Mutating an antibody Fv against an RNA binding S1 domain protein

Target, an RNA binding S1 domain protein from Actinomycetes (possibly one domain of it): MPHQDGAHSAWDLFVAGHEVGDVLIAPVTKAVPVGVFVRLSKTIEGLVHQDSLSGAPDVGDLLRVRIDEIDRTRRRVRLSAS

Starting antibody Fv: VH: DVQLQESGPSLVKPSQTLSLTCSVTGDSVSSDIWSWIRKFPGNRLEYMGYVSNSGDTGYNPSLKSRISITRDTSKNQYYLDLNSVTTEDTATYYCANMSPRYWGQGTLVTVSA VL: DIVLTQSPATLSVTPGNSVSLSCRASQSIDTLLHWYQQKSHESPRLLIKAATTRLSGIPSRFSGSGSGTDFTLSINSVETEDFGMYFCQQLSDGTFTFGGGTKLEIK

Predicted complex (target, then binder):
């Protein structure tokens, strides 16, 4: 059998286990002018827009976030802090 | 501003449930993520789990469903229940927030017959 | 599970000298590592977040470095108040595990 790829990518596993409205605890990985990126799984990050932030979190801070959108075409997750 | 205080028994018998309370002042228990952490004899720290402001929990797999972390927003408290304890659960138990500026003083719980 | 290995287990130092404490992760955790100090009969205190960021109020003699799997806490010119336990903690995978600790003691 000439196949060595897994049946599921990290993205596929994330999407199978999550939906819009889910709440996660995630560490900040990068601050950018429009908000912060957080780690959702080993290779998946999402953006928390600054409009939902009550402070200025730094890299390494843990945030409680809610999934607002899962863009399956672009493989992006948009979040709000909650 | 924010203060955390653990309370509960200092001695628990094997096979019983260890139950602790963390009383939070200076912040609402519904506005942060709150944790239980323990330190064993020999100075090893173990992260036990958390409860979020919406009541979501996450637990250390090593505790294998023996653990429950709950909260009572009307009393501004959150709780640890650890079932079926053994002498290996003897430790100092800390409550703490997830932005870990605030820790309780710690309470020693001894599990002994 | 991500395992953090701290070395050495005990480090003896004369005040005024400098030391480095090691934390090694079993897989990459990027920079998602915190350093804590715990003195006898005290609760842990966060010194460094995200591998390199010193918290407000922490003396400048403490610094953190590293990324991926190898991390170092450096203390320049150790003072007597610095003796105690030092722990690393990873935040990469939701288990938030701690290293086994390094005891810093007077030589």
């Amino acid at each position: 059998m000439p196949h060595q790829d897994g049946a599921h990518s990290a993205w596929d596993l994330f999407v199978a286990g999550h939906e819009v409205g889910d709440v996660l605890i995630a560490p900040v990985t990068k601050a950018v002018p429009v908000g912060v990126f957080v780690r959702l799984s080993k290779t998946i990050e999402g953006l928390v827009h600054q409009d939902s932030l009550s402070g200025a979190p730094d890299v390494g801070d843990l945030l409680r976030v809610r999934i607002d959108e899962i863009d399956r075409t672009r493989r992006r997750v948009r979040l709000s802090a909650s | 501003d924010v203060q955390l205080q653990e309370s509960g028994p200092s001695l628990v018998k094997p096979s019983q449930t260890l139950s602790l309370t963390c009383s939070v002042t200076g912040d609402s228990v519904s506005s942060d993520i709150w944790s239980w952490i323990r330190k064993f004899p020999g100075n090893r720290l173990e992260y036990m789990g958390y409860v979020s402001n919406s009541g979501d929990t996450g637990y250390n797999p090593s505790l294998k469903s023996r653990i429950s972390i709950t909260r009572d927003t009307s009393k501004n408290q959150y709780y640890l229940d650890l079932n079926s304890v053994t002498t290996e659960d003897t430790a100092t138990y800390y409550c703490a927030n997830m932005s870990p500026r605030y820790w309780g003083q710690g309470t020693l719980v001894t599990v002994s017959a | 599970d991500i395992v953090l290995t701290q070395s050495p287990a005990t480090l003896s130092v004369t005040p005024g000298n400098s030391v480095s404490l090691s934390c090694r992760a079993s897989q990459s955790i990027d920079t998602l590592l915190h350093w804590y100090q715990q003195k006898s009969h005290e609760s842990p205190r966060l010194l460094i977040k995200a591998a390199t960021t010193r918290l407000s109020g922490i003396p400048s003699r403490f610094s953190g470095s590293g990324s991926g799997t190898d991390f170092t806490l450096s203390i320049n010119s150790v003072e007597t108040e610095d003796f105690g336990m030092y722990f690393c903690q990873q935040l990469s995978d939701g288990t938030f595990t701690f290293g086994g600790g390094t005891k810093l003691e007077i030589k």

The site consists of target strand residues V23, I25, P27, V28, T29, R39, G60, D61, L62 and R64, with loop residues K42, D58, V59 and S82. It offers nonpolar surface at I25, P27, V59 and L62, negative charge at D58 and D61, and positive charge at R39 and R64.

Binder residues are marked VH (heavy chain) or VL (light chain) and numbered sequentially along each chain. All structures and binding effects here are computed, not measured, and may be mistaken. Each design is made from, and compared with, the best design so far, initially the starting Fv.

1. Q: VH Y50 in CDR-H2 rests against target I25, and VL L32 in CDR-L1 against target P27. What does VH Y50->R + VL L32->Y do? A: The pair underperforms in silico and is dropped. No reliable binding pose emerges. A charge beside nonpolar I25 or a bulky ring beside P27 could be responsible, but the effects cannot be separated.

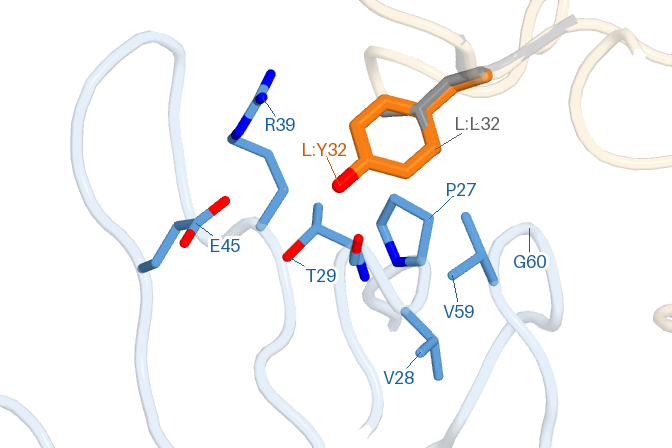
VL L32->Y is overlaid on the earlier pose near target P27, T29 and R39, with the old side chain gray, the new one orange and target residues blue. Dashes in these pictures mark polar contacts in a single prediction; some don't hold up in repeat predictions, and the text doesn't count them.

2. Q: VL A50 in CDR-L2 lies against target V59. How does VL A50->D fare? A: It is expected to reduce affinity, so alanine stays. The bound arrangement is uncertain, but a carboxylate probably suits neither nonpolar V59 nor the nearby target acids D58 and D61.

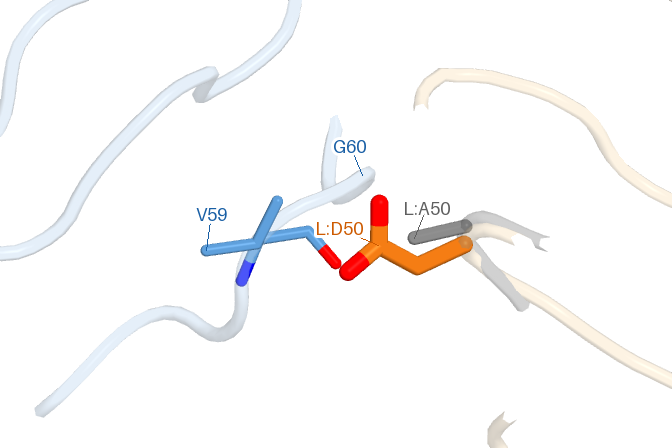
VL A50->D is shown beside target V59 and G60.

3. Q: VH D56 in CDR-H2 only grazes target V23 and R64. What follows from VH D56->W? A: The calculation disfavors it, and aspartate remains. Without a dependable pose the cause is unclear, though losing a negative charge near R64 may matter.

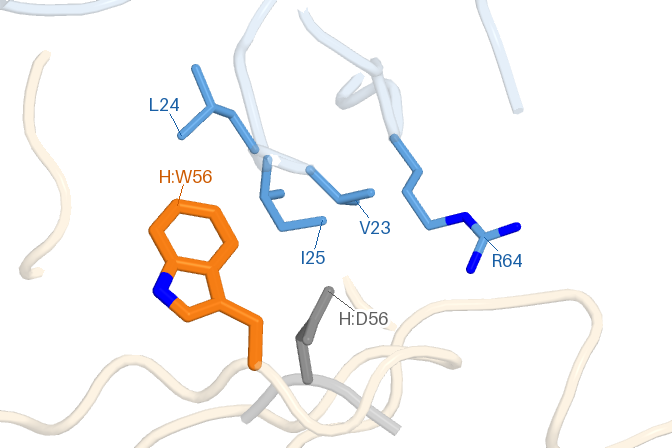
VH D56->W is shown near target V23, I25 and R64.

4. Q: With VH D56 at the fringe of target V23 and R64, and VL L32 on target P27, what about VH D56->V + VL L32->F? A: This design underperforms the starting Fv in silico and is set aside. It cannot be placed on the target with confidence. Either the missing acid or the added ring could be the cause.

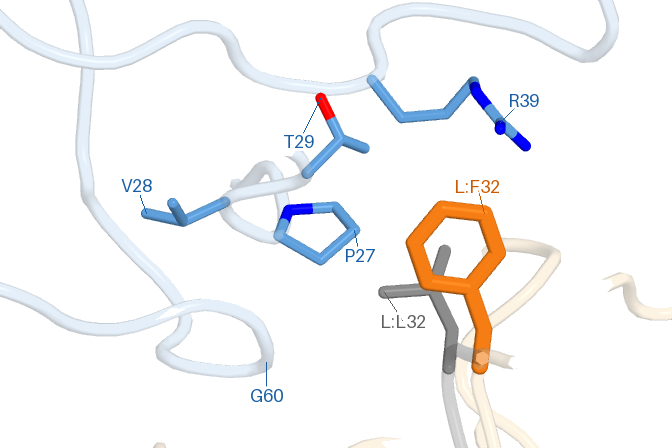
VL L32->F is overlaid on the earlier pose near target P27, T29 and R39.

5. Q: VL F96 in CDR-L3 packs against target L62. How does VL F96->I compare? A: Predicted affinity falls, and phenylalanine is retained. No trustworthy pose is found. Since isoleucine is also nonpolar, the ring's reach or flat shape may be what suits L62.

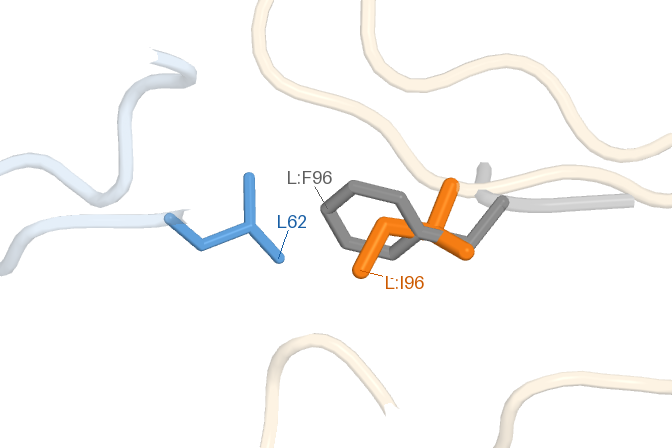
VL F96->I is shown beside target L62.

6. Q: VH S54 in CDR-H2 hydrogen-bonds to target R64. What happens with VH S54->A? A: It outperforms the starting Fv in silico and becomes the best design so far. Alanine only brushes R64, but VH S52 now hydrogen-bonds to that arginine, and VL L32 gains contact with target T29. The original hydrogen bond seems dispensable when a neighbor can supply another.

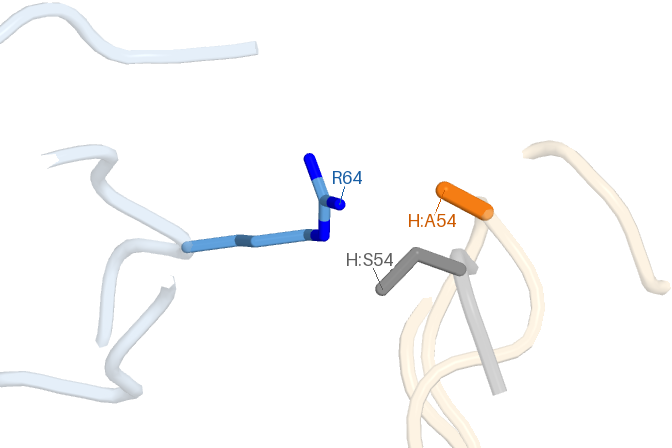
VH S54->A is shown beside target R64.

7. Q: VH S99 in CDR-H3 makes no consistent contact with the target. What does VH S99->N do? A: It is expected to enhance affinity and is carried forward. Asparagine lies against target D61 and L62 and hydrogen-bonds to the L62 backbone, while VL L91 gains contact with target G60. The longer polar side chain apparently reaches a strand backbone that serine cannot.

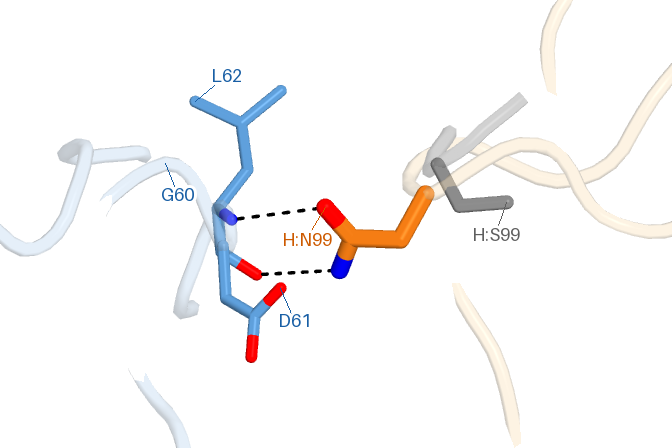
VH S99->N is shown with target G60, D61 and L62.

8. Q: The ring of VL F96 sits on target L62. How does VL F96->R fare? A: It is strongly disfavored by the calculation and is discarded. Arginine makes only glancing contact with target G60 and L62. Together with the isoleucine result, this suggests that L62 is best covered by an aromatic face, which a flexible, charged side chain replaces poorly.

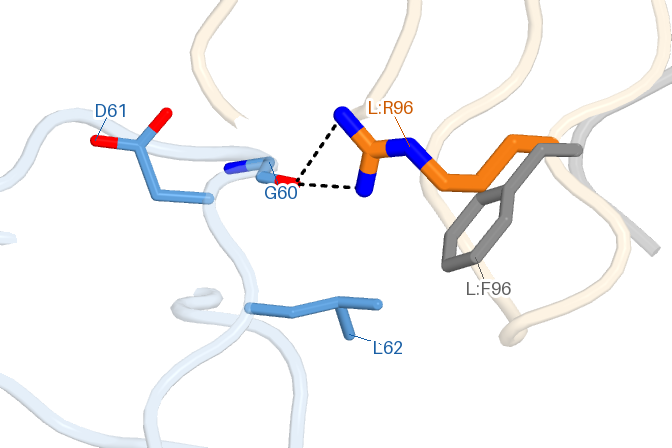
VL F96->R is shown near target G60, D61 and L62, with the earlier binder overlaid on the new pose.

9. Q: Framework residue VL K49 forms salt bridges with target D58 and D61 and leans on target G60. What comes of VL K49->V? A: A large loss of affinity is predicted, so lysine stays. The pose becomes uncertain. A short, uncharged valine cannot form the salt bridges, which likely explains the loss.

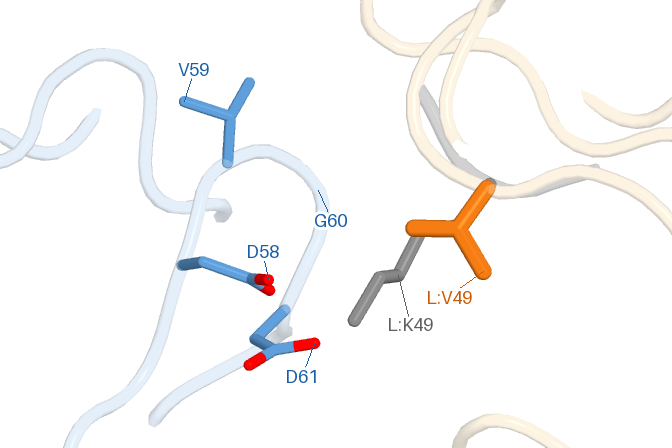
VL K49->V is overlaid on the earlier pose near target D58, G60 and D61.

10. Q: Starting from the same lysine, paired with target D58 and D61, what does VL K49->N do? A: It underperforms in silico and is not kept. Asparagine hydrogen-bonds to the backbone of target V59, and VH R101 forms a salt bridge with target D61. These contacts appear to compensate only partly for the lysine's charge and reach.

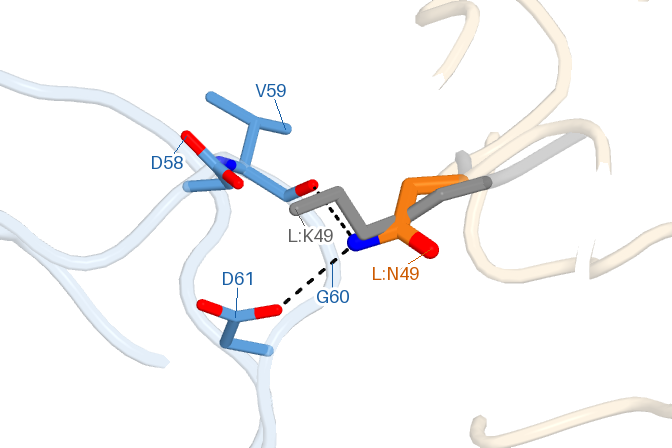
VL K49->N is shown with target D58, V59 and D61.

11. Q: VL D30 in CDR-L1 forms a salt bridge with target R39, and VL L91 in CDR-L3 touches target G60. What about VL D30->Q + VL L91->G? A: The calculation strongly disfavors the pair, and neither is kept. Glutamine hydrogen-bonds to R39, and glycine scarcely reaches target P27 and L62. R39 also gains a hydrogen bond from the VL S28 backbone and contact with VL S92. The lost charge pairing, the lost leucine bulk or both may outweigh these gains.

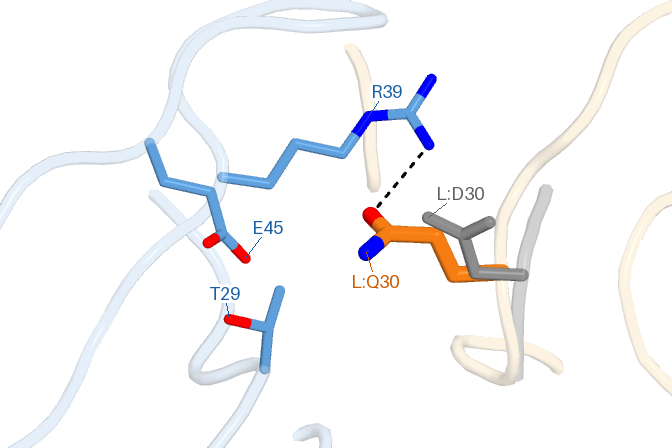
VL D30->Q is shown near target T29, R39 and E45.

12. Q: VH M98 in CDR-H3 rests on target L62, and VL L91 on target G60. How does VH M98->L + VL L91->I compare? A: It is favored by the calculation and becomes the best design so far. VH L98 contacts target I25 as well as L62, and VL I91 contacts L62 as well as G60. The new shapes probably fit this nonpolar patch more closely, though neither mutation can be credited alone.

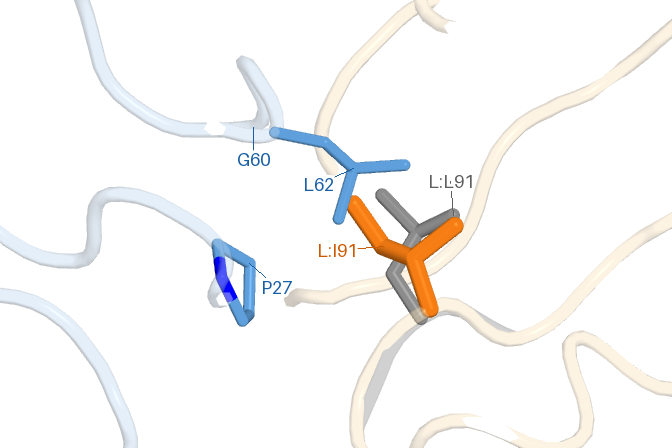
VL L91->I is shown with target P27, G60 and L62.

13. Q: VL T95 in CDR-L3 has no lasting target contact. What does VL T95->P do? A: Predicted affinity is essentially unchanged, and threonine stays. Proline does not engage the target either, so the loop seems to tolerate its rigidity without benefit.

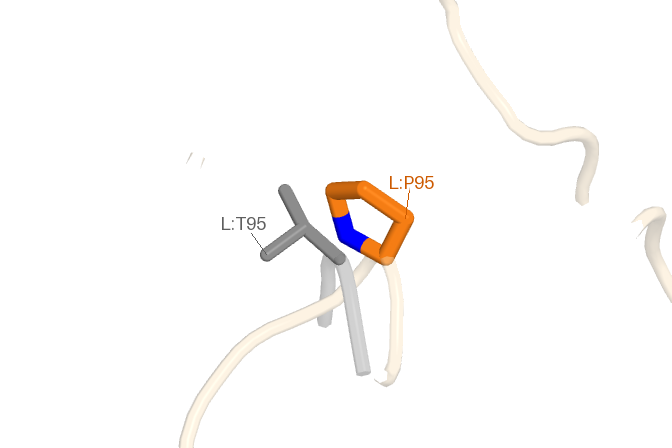
VL T95->P is shown with no target residue close enough to draw.

14. Q: VL K49 lies over target G60 and pairs with target D58 and D61. What follows from VL K49->E? A: It is expected to reduce affinity sharply and is rejected. Glutamate hydrogen-bonds to the D61 backbone but brings negative charge close to both acids. VH R101 gains a salt bridge with D61, while VL S92 loses its hydrogen bond to target R39. Repulsion probably adds to the cost shared by every replacement here, the loss of positive charge.

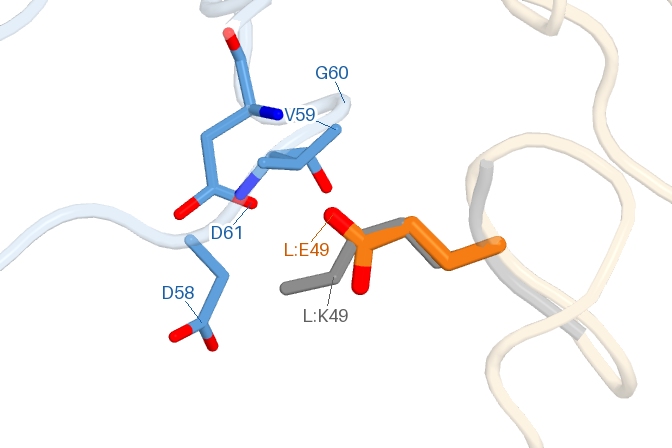
VL K49->E is shown with target D58, G60 and D61.

15. Q: VH I33 in CDR-H1 packs against target R64, and VL L32 against target P27 and R39. How does VH I33->P + VL L32->F fare? A: It underperforms by a wide margin in silico and is dropped. No convincing pose results. Proline may distort CDR-H1, or phenylalanine may crowd P27. Every design with an aromatic at VL 32 loses ground, but each carries another mutation too.

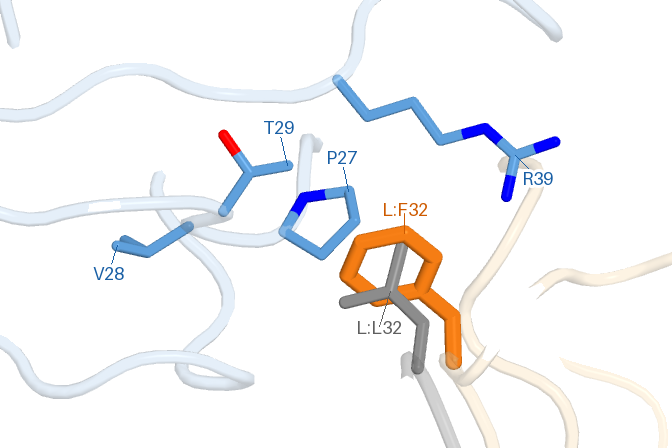
VL L32->F is shown near target P27, T29 and R39.

16. Q: VH P100 in CDR-H3 has no persistent contact with the target. What happens with VH P100->R? A: The calculation disfavors it, so proline remains. Arginine finds no stable target partner, yet contacts shift elsewhere. VH L98 leaves target I25 and L62 as VH I33 takes them up, and VH S52 loses its hydrogen bond to target R64 as VH A54 settles against it. Proline may help indirectly, by holding CDR-H3 in shape.

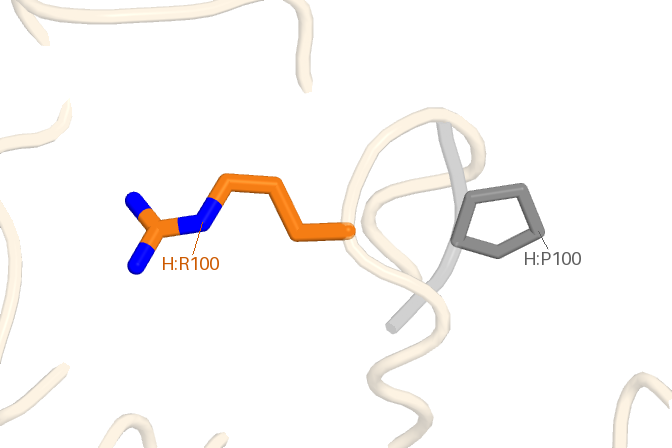
VH P100->R is shown with the earlier binder overlaid on the new pose and no target residue close enough to draw.

17. Q: VL T31 in CDR-L1 just skims target V59. What does VL T31->I do? A: It performs about the same in silico and is not adopted. Isoleucine does pack against V59, but the added contact brings no clear predicted gain, for reasons the contacts do not reveal.

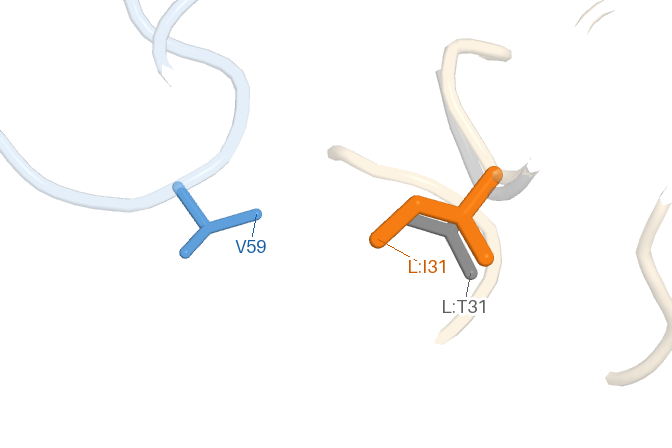
VL T31->I is shown beside target V59.

18. Q: VL A50 sits against target V59. How does VL A50->E compare? A: It is expected to reduce affinity greatly, and alanine is kept. The pose is unreliable. As with aspartate, a larger, negative side chain probably fits poorly beside V59 and the neighboring target acids.

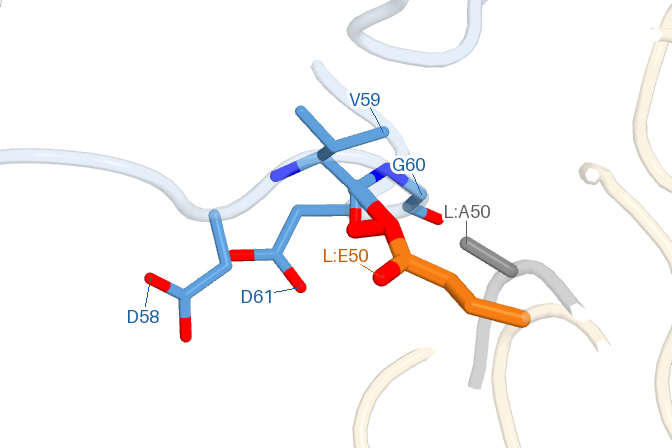
VL A50->E is shown near target D58, V59 and D61.

The best design overall is design 12, which carries VH S54->A + VH M98->L + VH S99->N + VL L91->I. It far outperforms the starting Fv in silico, and its interface is predicted with confidence.

Final sequences: VH: DVQLQESGPSLVKPSQTLSLTCSVTGDSVSSDIWSWIRKFPGNRLEYMGYVSNAGDTGYNPSLKSRISITRDTSKNQYYLDLNSVTTEDTATYYCANLNPRYWGQGTLVTVSA VL: DIVLTQSPATLSVTPGNSVSLSCRASQSIDTLLHWYQQKSHESPRLLIKAATTRLSGIPSRFSGSGSGTDFTLSINSVETEDFGMYFCQQISDGTFTFGGGTKLEIK

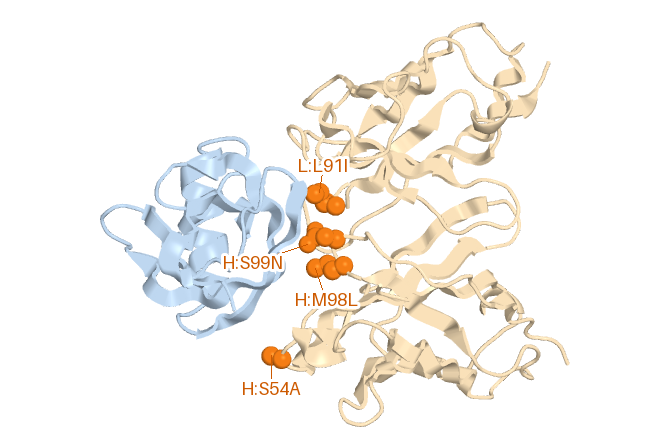
The whole final complex is shown with the target pale blue, the binder pale orange and the side chains that differ from the start as orange spheres.

What does this target want from a binder? The predictions favor closely fitting nonpolar side chains around target I25, G60 and L62: aromatics at VH Y50 and VL F96, and the branched pair VH L98 and VL I91. Beside them, VH N99 supplies an amide that reaches the L62 backbone. Small VL A50 meets target V59, VL H34 meets target G60, and VL L32 covers target P27 and R39.

They also favor complementary charges. VL K49 pairs with target D58 and D61, the best-supported charge preference. VL D30 pairs with target R39, aided by a hydrogen bond from VL S92. In the final model, target R64 has a salt bridge to VH D56, a hydrogen bond to VH S52 and packing from VH I33, with alanine preferred over serine at VH 54. Nearby, VH N53 hydrogen-bonds to the backbone of target S82.

The predictions argue against acids at VL 50, losing the positive charge at VL 49, removing the ring at VL 96, tryptophan at VH 56 and arginine in place of VH P100. Aromatics at VL 32, glutamine at VL 30, glycine at VL 91, proline at VH 33, arginine at VH 50 and valine at VH 56 are also suspect, though they are disfavored only as members of paired mutations.